# Mutational analysis of a minibinder against a plant oxidoreductase

The surface covered by the binder runs from a helix, across the edge of a β-sheet, to a long loop, and mixes hydrophobic side chains with charged ones. It belongs to an oxidoreductase FAD/NAD(P)-binding domain-containing protein from Petrosaviidae.

Target sequence: MRTGDLVEVGGVMGKGFQIERVEGVETVLIFATGSGISPIRSLIESGFGANKRSDVRLYYGARNLQRMAYQDRFKDWEATGVRIVPVLSQPDDLWKGERGYIQAAFSKAKQISDPSSTGAVLCGHKQMTEEVTSVLIADGVSTDKILKNF

The starting binder has 67 residues in three helices: QSASSSSEDAAEQQAYFFVYMYMNQLKKKPSEALLEEFLRFAEDQSPEVKAYLEKLKRKYLEKRRHQ

Nothing here is measured in a laboratory; every structure and outcome is a computed prediction. Each mutant is made from, and compared with, the best design so far, called the incumbent. Mutated residues are always the binder's.

## 1. Ser4→Tyr, Gln14→Arg, Tyr16→Asp

Ser4, in the N-terminal loop, has no stable partner. On helix 1, Gln14 hydrogen-bonds to target Glu78 and rests against Arg83, while Tyr16 lies along target Lys96. The mutant is a much poorer predicted binder. Tyr4 and Arg14 both meet Arg83, Asp16 only grazes Lys96, and helix 3 loses contacts with the target loop. Repulsion between the arginines may contribute.

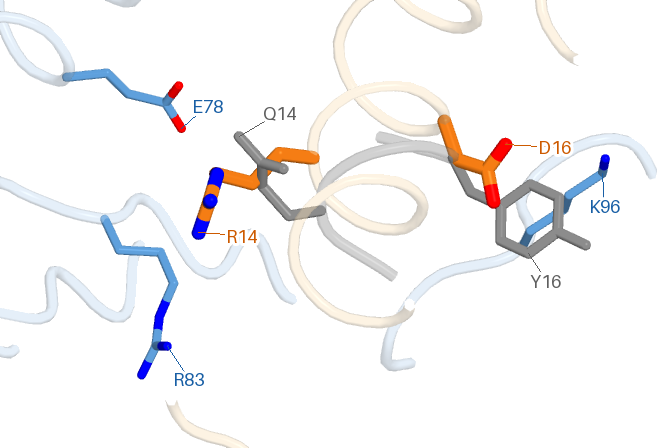
Gln14→Arg and Tyr16→Asp near target Glu78, Arg83 and Lys96, with old side chains gray, new ones orange and target residues blue. These views use one predicted model apiece and draw its polar contacts as dashes; the text counts only contacts that most of the models share.

## 2. Phe17→Trp, Tyr20→Met, Leu56→Lys

Phe17 nestles among target Phe74, Ile84, Pro86 and Trp95. Tyr20 covers target Leu65, Leu94 and Trp95 and hydrogen-bonds to Asp92, while Leu56, on helix 3, also meets Leu94. A large predicted loss follows, with no reliable placement of the binder. Each mutation alters hydrophobic packing, so none can be singled out.

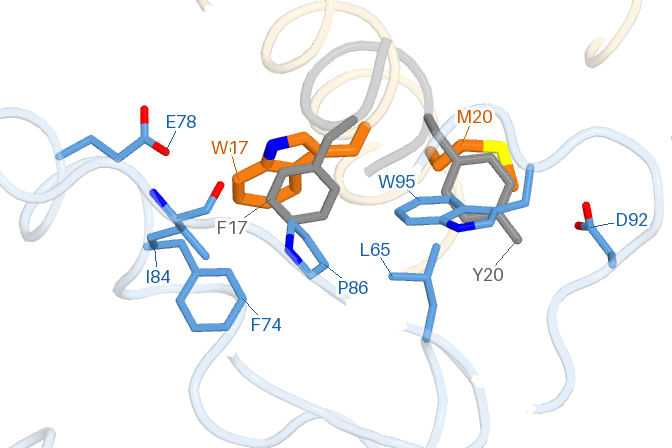
Phe17→Trp and Tyr20→Met among target Leu65, Phe74, Pro86, Asp92 and Trp95.

## 3. Gln25→Tyr

Gln25, late in helix 1, only brushes target Gln71. The mutation is predicted to be severely damaging, leaving the binding geometry uncertain. So light an original contact does not explain this.

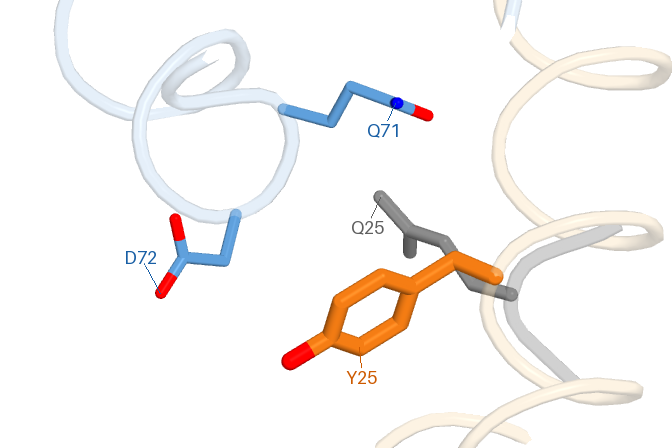
Gln25→Tyr beside target Gln71 and Asp72.

## 4. Gln25→Leu

The same glutamine at the edge of target Gln71 becomes an aliphatic residue. Predicted binding falls sharply, again without a dependable complex. Since leucine and tyrosine both fare badly, the amide itself may matter.

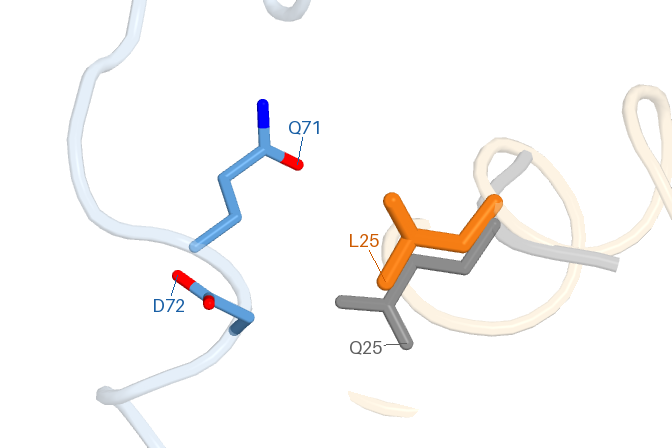
Gln25→Leu beside target Gln71 and Asp72.

## 5. Phe18→Leu

Phe18 lies across Phe74, Lys75 and Glu78 of the target helix. The result is a predicted loss, though a more moderate one. Leu18 just reaches Glu78, suggesting that a smaller hydrophobic side chain cannot span the surface the ring covers.

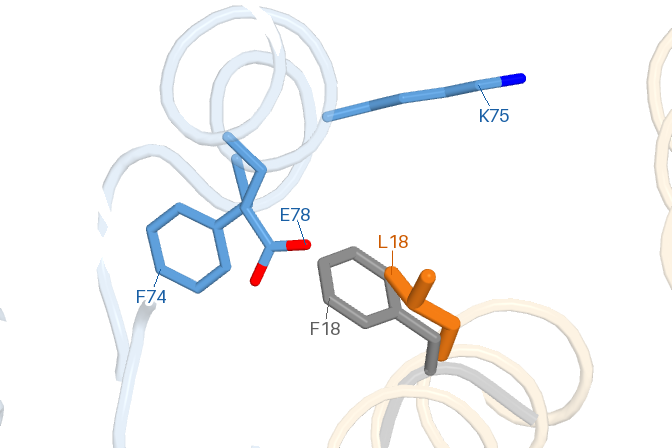
Phe18→Leu facing target Phe74, Lys75 and Glu78.

## 6. Gln25→Glu, Tyr52→Phe, Tyr60→His

Gln25 skims target Gln71. On helix 3, Tyr52 hydrogen-bonds to the backbone of target Leu94 and leans on Lys96, while Tyr60 grazes Leu94. Together the mutations are predicted to be very damaging, and no convincing complex emerges. Phenylalanine lacks the hydrogen-bonding hydroxyl, one possible cause among several.

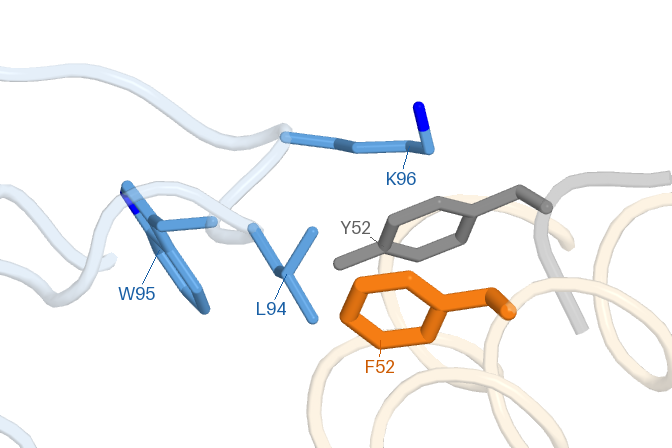
Tyr52→Phe beside target Leu94, Trp95 and Lys96.

## 7. Gln14→Ala, Tyr22→Arg, Tyr52→Val

Gln14 engages target Glu78 and Arg83, Tyr22 on helix 1 lightly contacts target Lys75, and Tyr52 holds the target loop. This is a far poorer predicted binder, with an unresolved orientation. Alanine and valine cannot supply the old hydrogen bonds, and arginine may repel Lys75, but these effects are inseparable here.

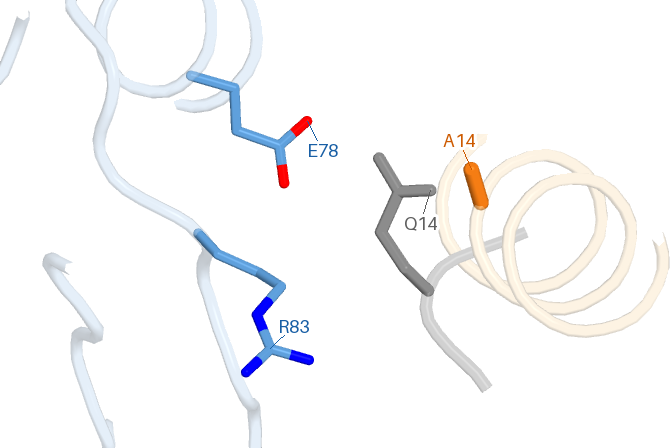
Gln14→Ala near target Glu78 and Arg83.

## 8. Phe17→Lys

Phe17 fills the hollow between target Phe74, Ile84, Pro86 and Trp95. The predicted loss is large, and the binder finds no credible position. Burying a charge among these nonpolar groups is probably costly.

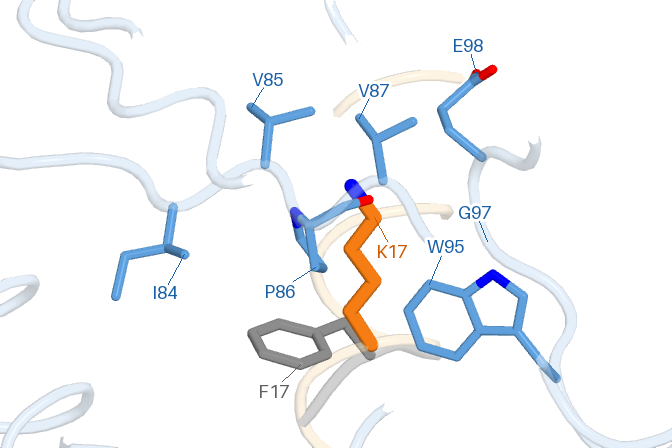
Phe17→Lys, laid onto the earlier design's pose, near target Ile84, Pro86 and Trp95.

## 9. Ser4→Tyr, Phe41→Tyr, Lys59→His

Neither Ser4 nor Phe41, on helix 2, contacts the target consistently, whereas Lys59, on helix 3, rests on target Leu94. The combination is predicted to be advantageous and becomes the incumbent. Tyr4 brushes target Ser113, Tyr41 still has no steady partner, and His59 stays on Leu94, while Gln14 leaves target Arg83. These contacts neither explain the gain nor assign it to one mutation.

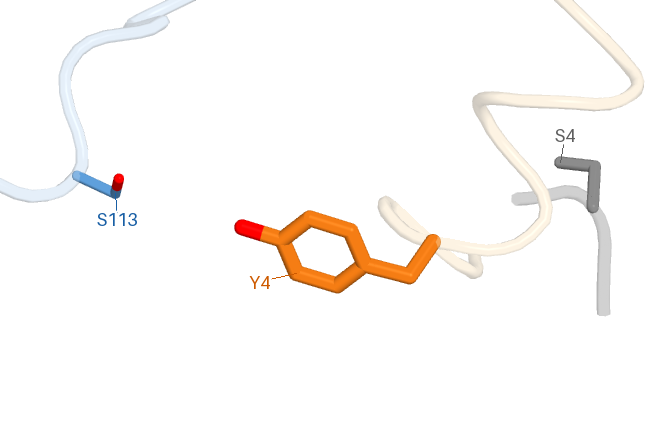
Ser4→Tyr near target Ser113, with the old binder laid onto the new pose.

## 10. Tyr20→Gln

Tyr20 combines a hydrogen bond to target Asp92 with packing against Leu65, Leu94 and Trp95. The mutation is predicted to be highly damaging. Gln20 keeps the hydrogen bond and Leu65 but loses Leu94 and Trp95, and new contacts by binder Phe17 and Tyr22 do not compensate. The ring's nonpolar surface therefore appears important.

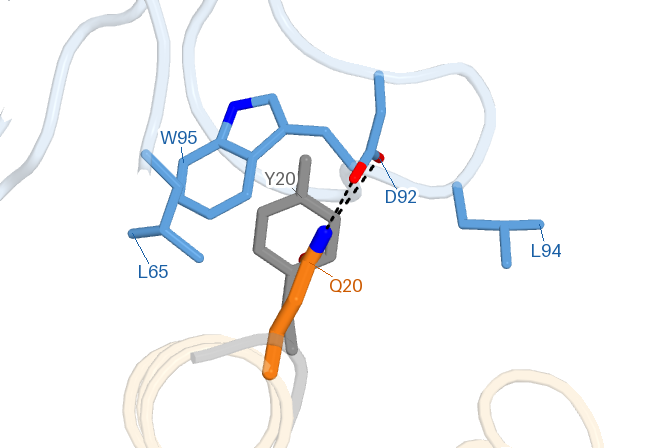
Tyr20→Gln among target Leu65, Asp92, Leu94 and Trp95.

## 11. Tyr16→Asp

Tyr16, which lies along target Lys96, is now mutated alone. A steep predicted loss results. Asp16 still touches Lys96, but the binder shifts, and its Tyr52 and Leu56 lose contacts with the target loop. Although an acid complements lysine, the ring seems more useful, perhaps because it also braces helix 3.

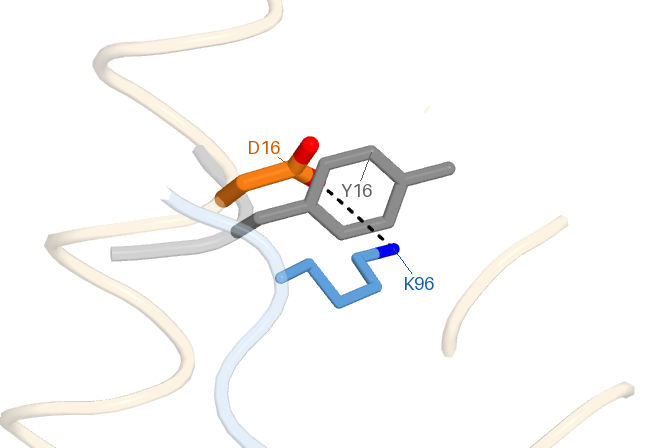
Tyr16→Asp beside target Lys96.

## 12. Ala11→Pro, Phe18→Ile, Leu56→Val

Ala11, on helix 1, has no regular partner; Phe18 covers target Phe74, Lys75 and Glu78; and Leu56 meets target Leu94. The mutant is a much poorer predicted binder and cannot be placed reliably. Proline may disrupt the helix, while the smaller β-branched residues probably cover less of the target.

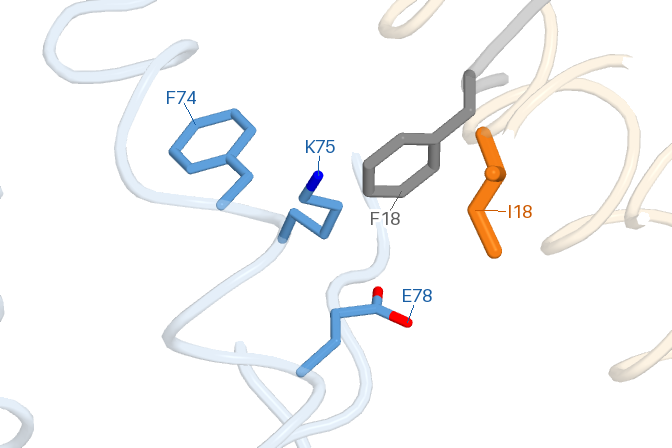
Phe18→Ile facing target Phe74, Lys75 and Glu78.

## 13. Gln13→Tyr, Gln25→His, Tyr52→Ile

On helix 1, Gln13 grazes target Lys96 and Gly97, and Gln25 now hydrogen-bonds to target Gln71. Tyr52 contacts target Leu94 and Lys96, hydrogen-bonding to the former's backbone. The predicted loss is severe, with no trustworthy complex. Lost hydrogen bonds or crowding at position 13 could be responsible.

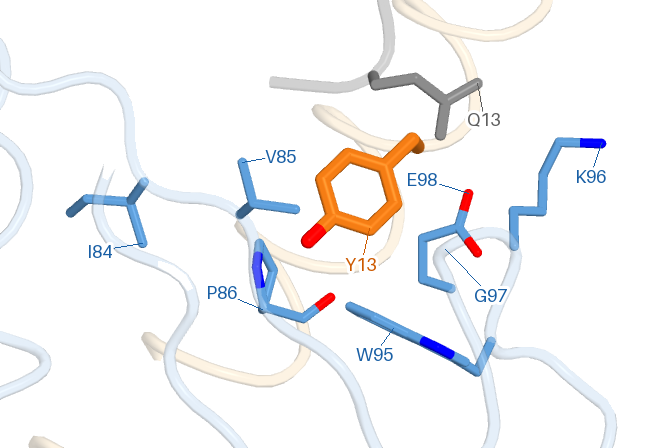
Gln13→Tyr, laid onto the earlier design's pose, near target Val85, Lys96 and Gly97.

## 14. Met21→Phe

Met21, on helix 1, lies against target Gln71 and Phe74. Here there is a predicted gain, and the mutant becomes the incumbent. Phe21 keeps only Gln71, and binder Gln14 gives up its bond to target Glu78. However, the backbone of binder Ala3 and Tyr4 now hydrogen-bonds to target Tyr59 and Arg57, respectively, and Ala3 touches Glu98. The benefit may thus be indirect, arising from a seating that lets the N-terminus dock.

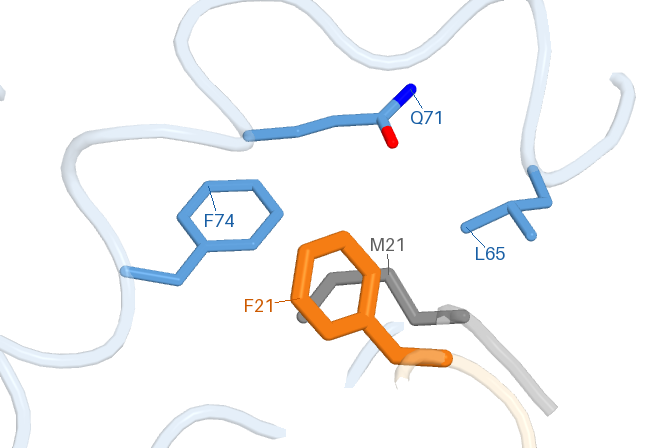
Met21→Phe near target Leu65, Gln71 and Phe74.

## 15. Ala3→Leu

Ala3 sits against target Glu98, its backbone bonded to target Tyr59. Enlarging it is predicted to be strongly damaging. Leu3 touches Tyr59, Glu98 and Ala105 but loses the hydrogen bond. Binder Gln14 regains target Glu78, while Ser7, Ala10 and Ala11 part from target Asp55, Arg57 and Arg83. The extra bulk probably levers this segment off the sheet.

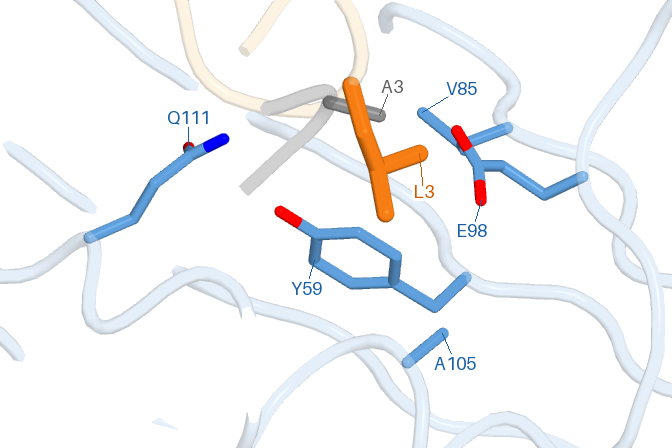
Ala3→Leu near target Tyr59, Glu98 and Ala105.

## 16. Tyr16→Asp, Phe21→Met, Lys55→Glu

Tyr16 rests on target Lys96 and Phe21 on target Gln71; Lys55, on helix 3, has no steady partner. The outcome is a large predicted loss. Met21 recovers Phe74, but Asp16 scarcely reaches Lys96, Glu55 finds no partner, and the N-terminal backbone bonds disappear. This agrees with the earlier single mutants at positions 16 and 21.

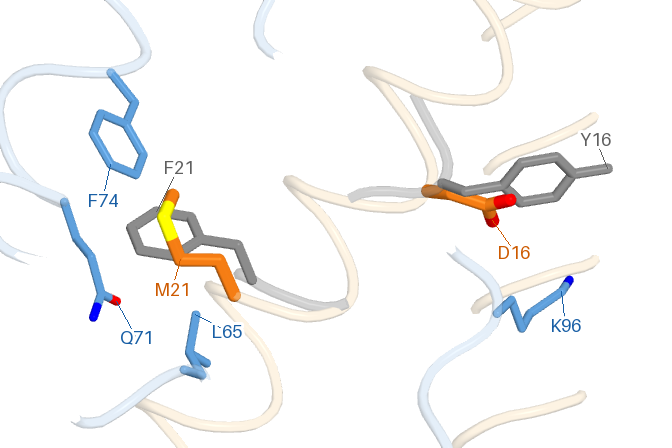
Phe21→Met and Tyr16→Asp near target Leu65, Gln71, Phe74 and Lys96.

## 17. Gln14→Arg

In the incumbent, Gln14 lies against target Arg83 and Ile84, hydrogen-bonding to the latter's backbone. Arginine makes a far poorer predicted binder, without a well-defined position. A longer, positive side chain plausibly disturbs that bond and repels Arg83.

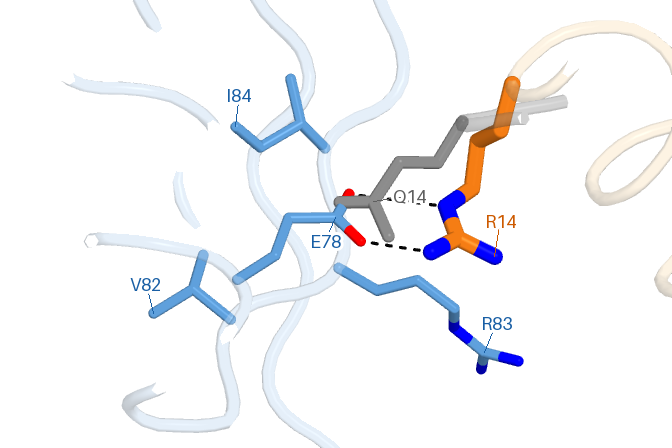
Gln14→Arg near target Glu78, Val82, Arg83 and Ile84.

## 18. Tyr22→Lys

Tyr22 now sits firmly against target Lys75. The mutation is predicted to be very damaging, and the complex becomes uncertain. Like arginine in mutant 7, lysine replaces a ring with a positive charge that probably repels Lys75.

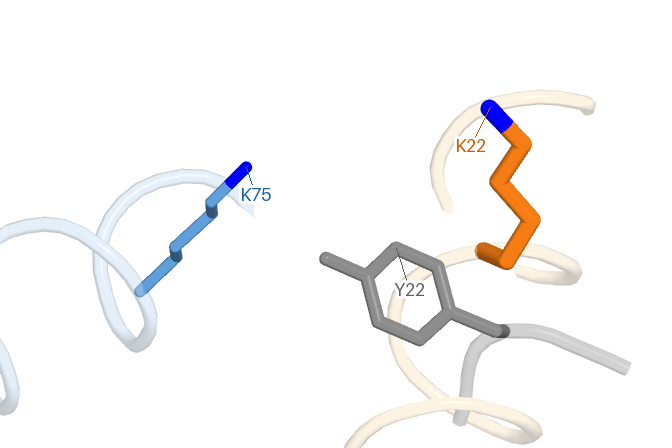
Tyr22→Lys beside target Lys75.

## 19. Leu56→Arg

Leu56 makes a hydrophobic contact with target Leu94. Its replacement brings a heavy predicted loss. Arg56 keeps Leu94 and forms a salt bridge with Asp92, but the binder shifts: its Phe21 gains target Leu65, Phe74 and Pro86, while the N-terminal backbone bonds break. The ion pair apparently does not repay the displacement.

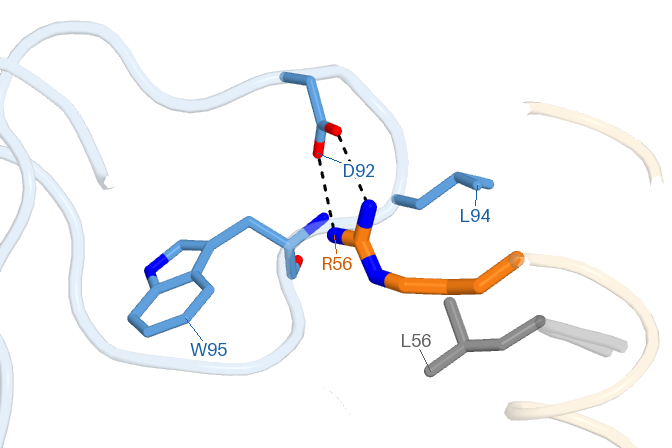
Leu56→Arg near target Asp92, Leu94 and Trp95.

## What the target favors

The best design is mutant 14, which carries Ser4→Tyr, Met21→Phe, Phe41→Tyr and Lys59→His. It is a better predicted binder than the starting design, and its interface is modelled with confidence.

Final sequence: QSAYSSSEDAAEQQAYFFVYFYMNQLKKKPSEALLEEFLRYAEDQSPEVKAYLEKLKRHYLEKRRHQ

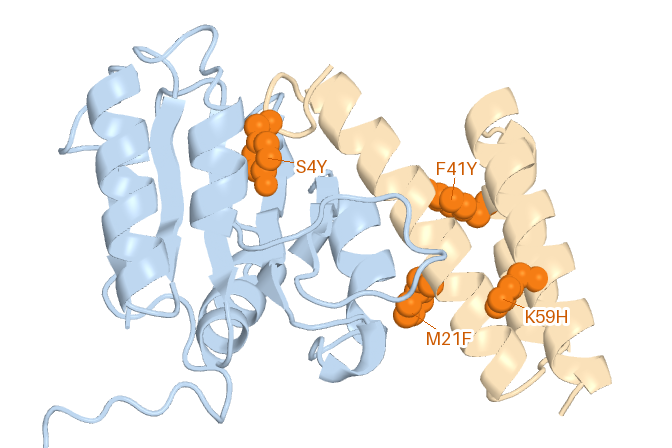
The final complex, with the target pale blue, the binder pale orange and side chains that differ from the start as orange spheres.

The predictions favor an aromatic face on helix 1. Phe17 fills the target's hydrophobic hollow, Phe18 spans its helix, Tyr20 covers Leu94 and Trp95 while bonding to Asp92, and Phe21 meets Gln71. Tyr16 and Tyr22 lie against target Lys96 and Lys75. Glutamine is preferred at position 14, where it bonds to the target backbone, and at position 25, for less evident reasons.

At the N-terminus, the predictions favor a small residue at position 3, which appears to let the backbone bond to target Tyr59 and Arg57, with Tyr4 settled against target Tyr59, Ala105 and Phe106. Helix 3 holds the target loop through Leu56, His59 and Tyr52, although the last two are never mutated alone.

The predictions disfavor positive charge at binder positions 14, 17, 22 and 56, aspartate at 16, smaller side chains at 18 and 20, and bulk at 3. A new local contact, even a salt bridge, appears to be worth little if it unseats the rest of the interface.